The surface covered by the binder was a largely helical face of a Crp/Fnr family transcriptional regulator from Sphingomonas, mostly nonpolar at one end and more charged at the other. The binder was a 65-residue minibinder with three helices.

Target sequence: MAIEFRPGQAPAQLADFDENRLLKTFPEPLRESLIGQATIIHLEDGDAVHDVGEEVSRSLFPLGSAMISMLADIDNGRSIEVASIGREGAIGGIVSCGHSPAFAKVVVLMGGRFLSLPMSFLEESKATSGLLRNIFCRYSDYLLAQIMQTVACNAFHSIEERAARWLLTAQDRAGDRLRLTQEEMARLLGVQRTTINAVARELQEEGLIATRRGAIEIESREGLLRRSCACYRTVENFFDDIIGETGSGASDGCD

Starting binder sequence: DDFDDIDFDDTEELYKEIQKQLQKLVKLFKKADDYDFDDPDFKKEKRSIKKKLIKYFEKLLKKLR

Computed backbone of the complex, before any changes:
Amino acid sequence: MAIEFRPGQAPAQLADFDENRLLKTFPEPLRESLIGQATIIHLEDGDAVHDVGEEVSRSLFPLGSAMISMLADIDNGRSIEVASIGREGAIGGIVSCGHSPAFAKVVVLMGGRFLSLPMSFLEESKATSGLLRNIFCRYSDYLLAQIMQTVACNAFHSIEERAARWLLTAQDRAGDRLRLTQEEMARLLGVQRTTINAVARELQEEGLIATRRGAIEIESREGLLRRSCACYRTVENFFDDIIGETGSGASDGCD
Amino acid sequence: DDFDDIDFDDTEELYKEIQKQLQKLVKLFKKADDYDFDDPDFKKEKRSIKKKLIKYFEKLLKKLR
Repeated sequence: MAIEFRPGQAPAQLADFDENRLLKTFPEPLRESLIGQATIIHLEDGDAVHDVGEEVSRSLFPLGSAMISMLADIDNGRSIEVASIGREGAIGGIVSCGHSPAFAKVVVLMGGRFLSLPMSFLEESKATSGLLRNIFCRYSDYLLAQIMQTVACNAFHSIEERAARWLLTAQDRAGDRLRLTQEEMARLLGVQRTTINAVARELQEEGLIATRRGAIEIESREGLLRRSCACYRTVENFFDDIIGETGSGASDGCD
Repeated sequence: DDFDDIDFDDTEELYKEIQKQLQKLVKLFKKADDYDFDDPDFKKEKRSIKKKLIKYFEKLLKKLR
């Protein structure tokens, strides 16, 4: 299923690249080469981006506080989040170079603005820009690392630790007020709603979060850090170590 | 390929092996700060790490069921 874009999509501006951590690394000549094909789209909470096996036609870069989730089916209609992607990253063709059907279900978790590029244009641009190839090779490997750490965390750590990890990650990308229901959080973490209700109640009683209708507000980052497994920091360190490296892969491609 | 030596029924051993491969991946990028990603040795080691991680990914999904 192709991504459904809303009416009123607009041409991107050069300053929009500063709202995403990957795009922000693009020097101005690279931004100029891409801007003619770049659009800003607005997506809503819960919008489907693509399902497993669907052809992917555009790369999406969340801006500001927008977030998307990659979901893996585990059984009988159950799914679990294997990666969350916000303003630090991108989705759509990142791993497959734009030629393979989607291998994960992707949904908008927190709606907002996205920079969108046609996949075919991005692939052509990578063929002539070693810098672009290097950036996306590094990000692809970071995304793999996040996926592996998250799935391992989901399999081996307590729901209390995983909930704290998730909230910290979401806070970094979307701020203190998260538009999220407990039912949605349960689905993302692969547990029953009653399990998440109990965890949320404990966190609230300790003053770490406040629940609102359709939202969770984070009240103590330090408290969540104490409750989280080490996976939160480990994934953040992957980004710093893989993406934040100053390696000069500008002239080289990914495998 | 050393993943045949991993006891996938031992959850701690699987977790440790995943962490080992992820740390190898991180070290590979740190060593390559000054070098070309097209280096054959870099590409070969990265491919080996990723092959193991993909196989472990499938095992992890099965454990989540």

At the outset, binder helices 1 and 3 lay across target residues M148, A152 and F156, while the binder's K30, K46 and K50 formed salt bridges with the target's D241 and D141. All structures and binding effects described here were computed, not measured. Each mutant was made from, and compared with, the best design so far, termed the incumbent.

Once F29H was in the sequence, predicted affinity was much higher. In helix 1, the phenylalanine had rested against target residues R138, D141 and I242; histidine kept those contacts and added a hydrogen bond to D141. A polar ring probably suited these charged surroundings better, and the mutant became the incumbent.

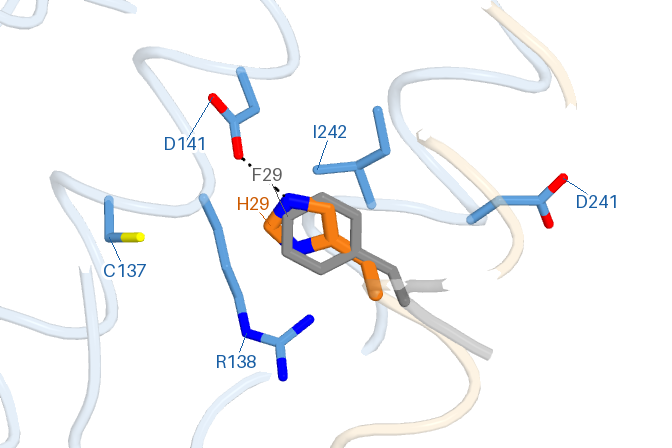
F29H near target R138, D141 and I242, with the old side chain gray, the new one orange and target residues blue. These views use one predicted model apiece and draw its polar contacts as dashes; the description keeps to bonds found in a majority of the models.

The next mutation modeled was L60F, in helix 3, and it appeared to leave binding about the same. Leucine had touched the target's V151, A152 and F156, whereas phenylalanine met V151, N154 and A155. Elsewhere, binder T11 gained a hydrogen bond and binder Y15 lost one, so gains and losses may have balanced. The incumbent stayed.

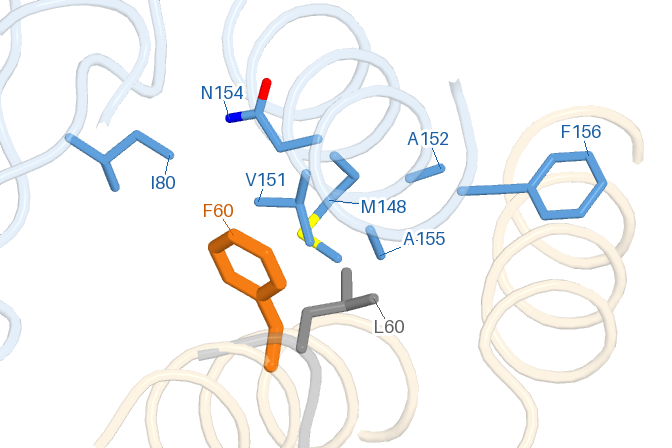
L60F beside target V151, A152, N154, A155 and F156.

For the F8M mutant, computed affinity stayed roughly level with the incumbent's. Neither side chain at this loop position made a lasting contact with the target, and the mutation was not kept.

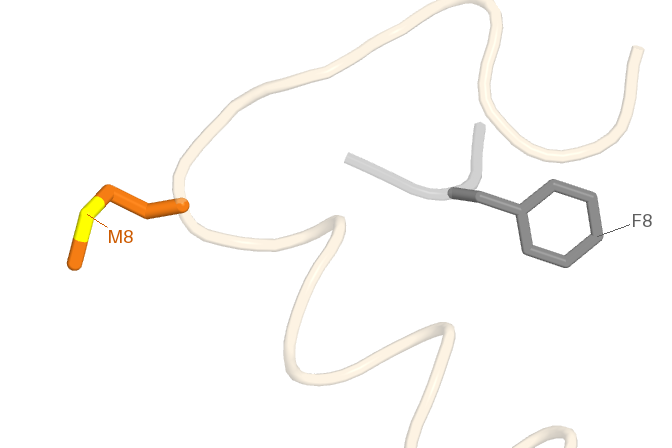
F8M, with the old binder laid onto the new pose and no target residue near enough to draw.

What D36L did, essentially, was leave predicted binding as it was. Like the aspartate before it, this helix 2 leucine found no stable partner on the target, and it was not adopted.

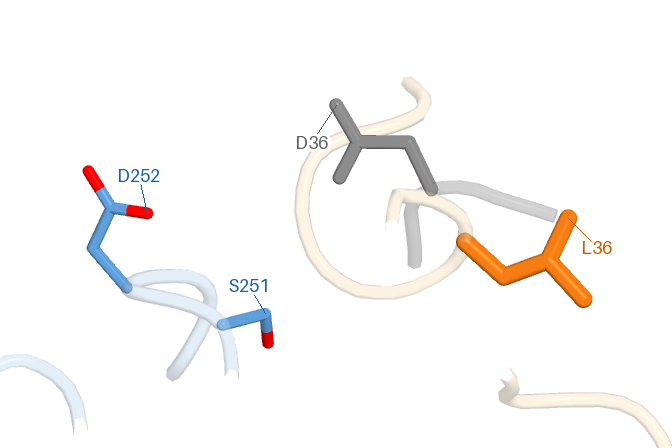
D36L with target S251 and D252.

With D38N in the sequence, expected affinity was about unchanged. The mutation removed a charge from helix 2, but neither residue engaged the target consistently in this pose. The incumbent remained.

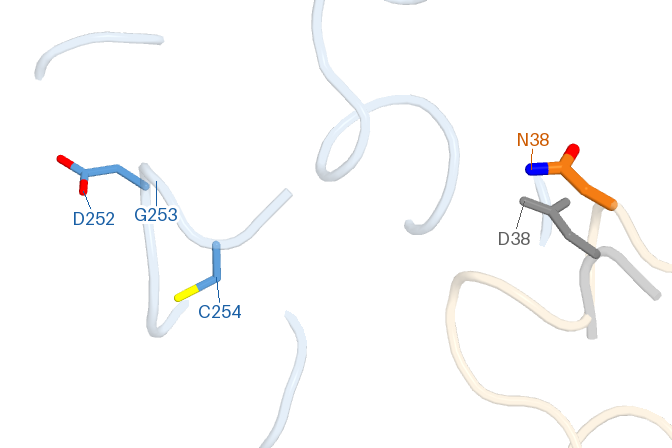
D38N with target D252, G253 and C254.

Y15W, D34L, F37M and L60F were modeled together and appeared to enhance binding. In helix 2, D34 had lacked any steady contact, but leucine settled against target L131, N134, I135 and R138, and its backbone hydrogen-bonded to N134. Binder M37 kept the phenylalanine's contacts with target N134 and C137 and also reached R138. In helix 1, W15 gave up the tyrosine's hydrogen bond to target Q149 and its contact with H157, but spread over M148, Q149, A152 and F156. Binder F60 touched A152 and F156 without the leucine's contact with V151.

The pose shifted, and binder D38 gained a hydrogen bond to target N134. Covering nonpolar surface with L34 plausibly helped, although this mutant alone could not apportion credit. All four mutations passed into the new incumbent.

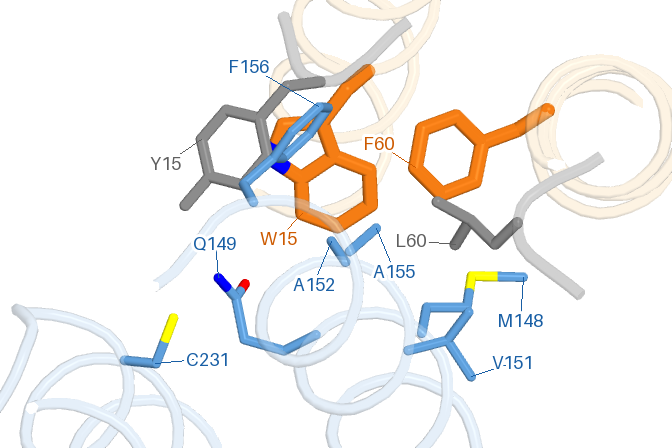
Y15W and L60F near target M148, Q149, A152 and F156.

For the L34S mutant, predicted affinity fell relative to the incumbent. Serine held none of the leucine's contacts with target L131, N134, I135 and R138, and the hydrogen bonds from binder positions 34 and 38 to N134 disappeared. This suggested that a sizeable nonpolar side chain anchored helix 2, and leucine was retained.

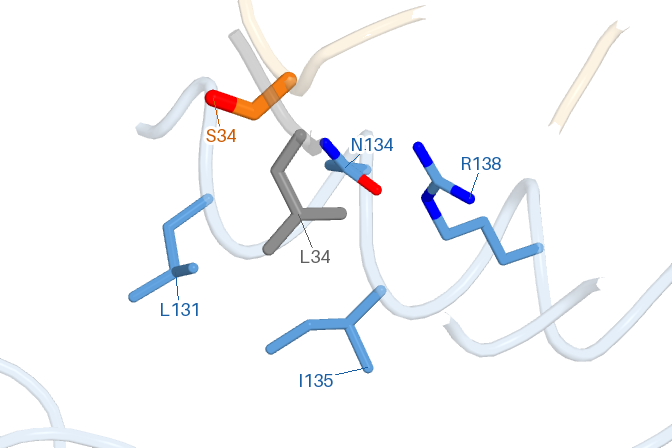
L34S beside target L131, N134, I135 and R138.

What E12I, L22F, D38Y and F60Y did was sharply reduce predicted binding, and they were discarded. No reliable pose emerged, leaving only the old contacts as a guide. Binder E12 and F60 had both touched target F156, L22 had fitted among A145, M148 and F238, and D38 had formed a salt bridge with R133. Crowding at position 22 or loss of that bridge may have contributed.

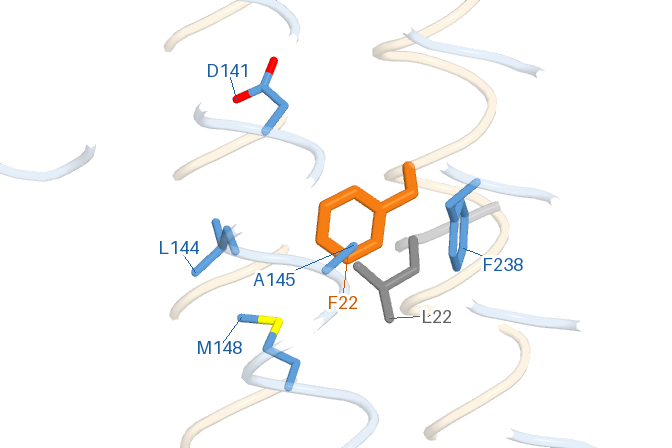
L22F among target D141, L144, A145, M148 and F238.

Once L22R, L25N, H29N and L34E were introduced, computed affinity was far lower, and the incumbent stood. The binder could not be placed with confidence. Charges had replaced leucines 22 and 34, which had covered nonpolar patches, while asparagines had replaced two residues lying against target D141. Burying charge is generally costly, but no single cause could be isolated.

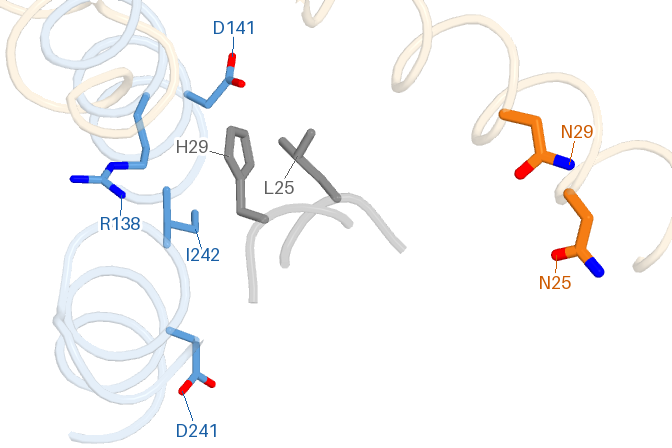
H29N and L25N near target R138, D141 and I242, with the mutant laid onto the earlier design's pose.

Modeled next were L22E, Q23Y, H29D and K50S, which appeared to impair binding severely and were not kept. Binder Q23 had only grazed target F238, but H29 and K50 had both bonded to D141. Although the new pose was too uncertain to interpret, an acid facing D141, a missing salt bridge and a charge at the nonpolar site of L22 were all plausible liabilities.

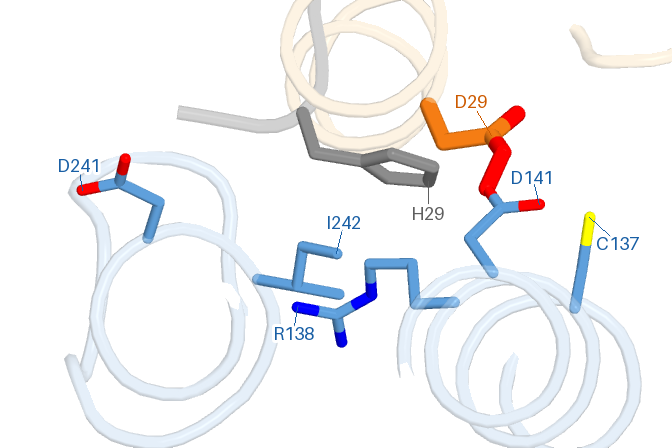
H29D with target R138, D141, D241 and I242.

For the T11L mutant, modeled affinity fell below the incumbent's. Both side chains touched target F156 from helix 1, so the local contact did not explain the result. Farther away, binder L22, L34 and D38 lost interactions with target M148, I135 and N134, respectively, which may have outweighed a new backbone hydrogen bond between binder H29 and target R138. Threonine stayed.

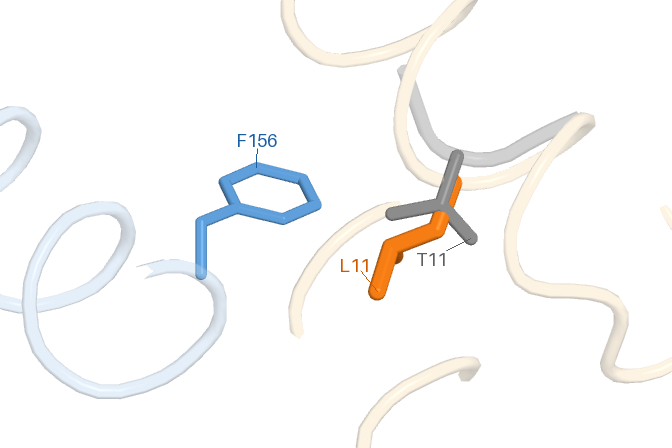
T11L beside target F156.

The effect of E12Q, M37R, D38A and K50E was to reduce predicted binding greatly. Binder Q12 still touched target F156, but R37 brought a positive charge near target R138, and E50 replaced a salt bridge to D141 with a like-charge pairing. Binder A38 lost the aspartate's bonds to R133 and N134, and L34 slipped off L131 and I135. Mismatched charge was a likely cause, and the set was dropped.

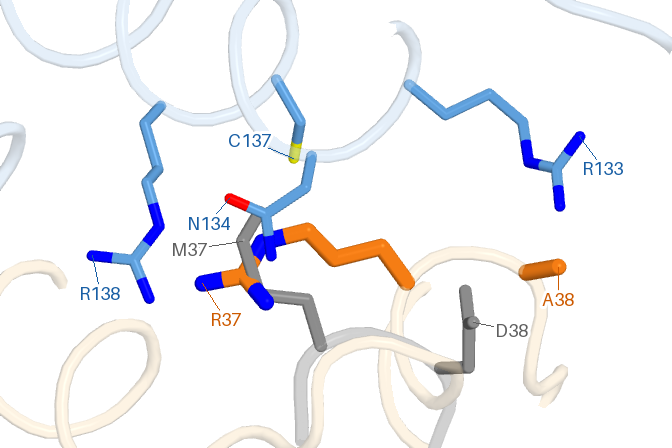
M37R and D38A near target R133, N134, C137 and R138.

With I18F, Q23F, I54V and F57R in place, expected affinity was much lower. Both new phenylalanines in helix 1 made fuller contact than their predecessors, F18 with target M148, Q149 and A152, and F23 with T234 and F238. In helix 3, however, V54 lost the contact with target H99, and R57 set a charge against F103 and M148, whereas the ring had covered M148 and V151. The pose shifted, and binder W15 left M148 and Q149. The added packing apparently could not compensate, and the incumbent remained.

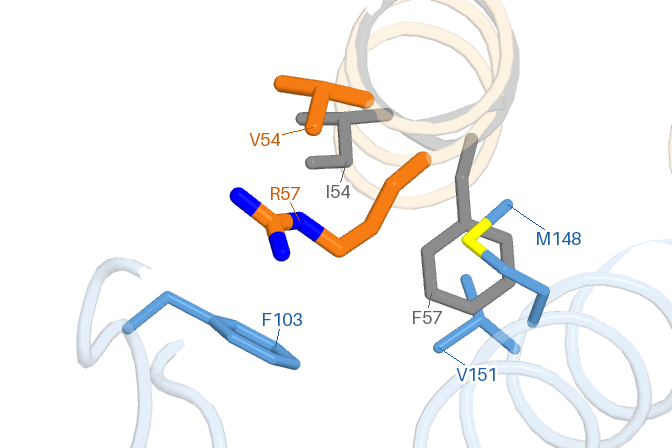
F57R and I54V near target F103, M148 and V151, with the old binder laid onto the new pose.

When V26A, K30Y, K46I and F60R were modeled, they appeared to weaken binding greatly, and none was adopted. Without a trustworthy pose, the reasons remained conjectural. The mutations shortened a valine that had touched target F238, D241 and I242, removed lysines paired with D241 and D141, and put a charge where a ring had met A152 and F156.

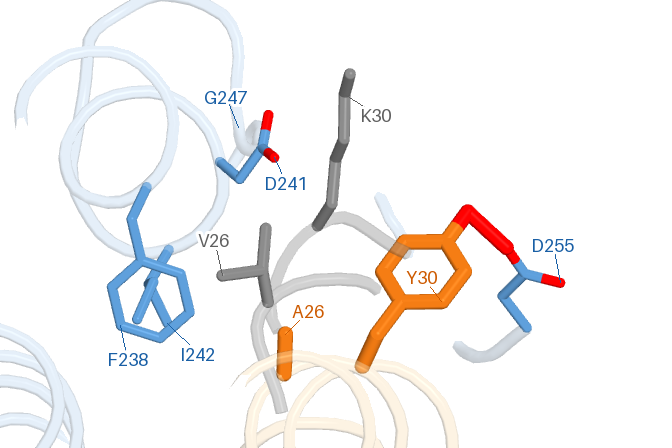
V26A and K30Y near target F238, D241 and I242.

For the mutant carrying E12R, H29Y, L34N and D38E, predicted affinity fell, and the incumbent was kept. Much was preserved: binder R12 touched target F156, Y29 hydrogen-bonded to D141, and E38 paired with R133, though it no longer bonded to N134. Binder N34, however, lost all the leucine's contacts, echoing L34S and making it a likely contributor.

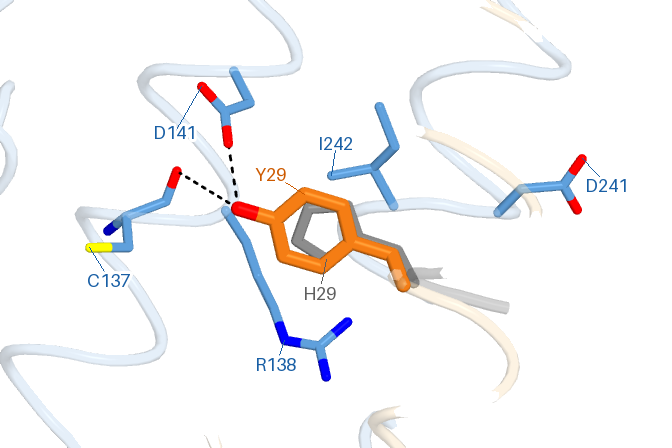
H29Y beside target R138, D141 and I242.

The best design overall therefore carried Y15W, F29H, D34L, F37M and L60F. It had a confidently modeled interface and was predicted to bind far better than the starting design.

Final binder sequence: DDFDDIDFDDTEELWKEIQKQLQKLVKLHKKADLYDMDDPDFKKEKRSIKKKLIKYFEKFLKKLR

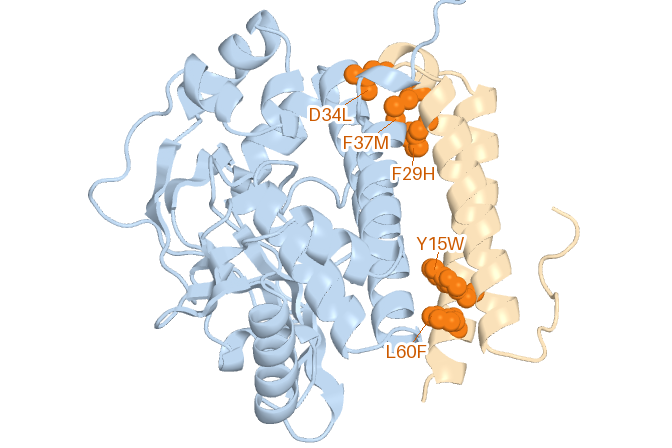
The whole final complex, with the target pale blue, the binder pale orange and side chains that differ from the start as orange spheres.

Taken together, the predictions favored a binder with a hydrogen-bonding ring, histidine, at position 29 facing target D141, and leucine at 34 covering L131 and I135; single mutations supported both. Less direct evidence favored nonpolar side chains at binder positions 15, 22, 26, 57 and 60, over the target's M148, A152, F156 and F238. It also favored an uncharged residue at 37, an acid at 38 opposite target R133, and lysines at 30, 46 and 50 opposite D241 and D141. The predictions disfavored small polar residues at 34, leucine in place of T11, and combinations that put charge on nonpolar patches or like charges beside target R138 and D141. Single mutations that made no steady target contact, before or after, offered no predicted gain.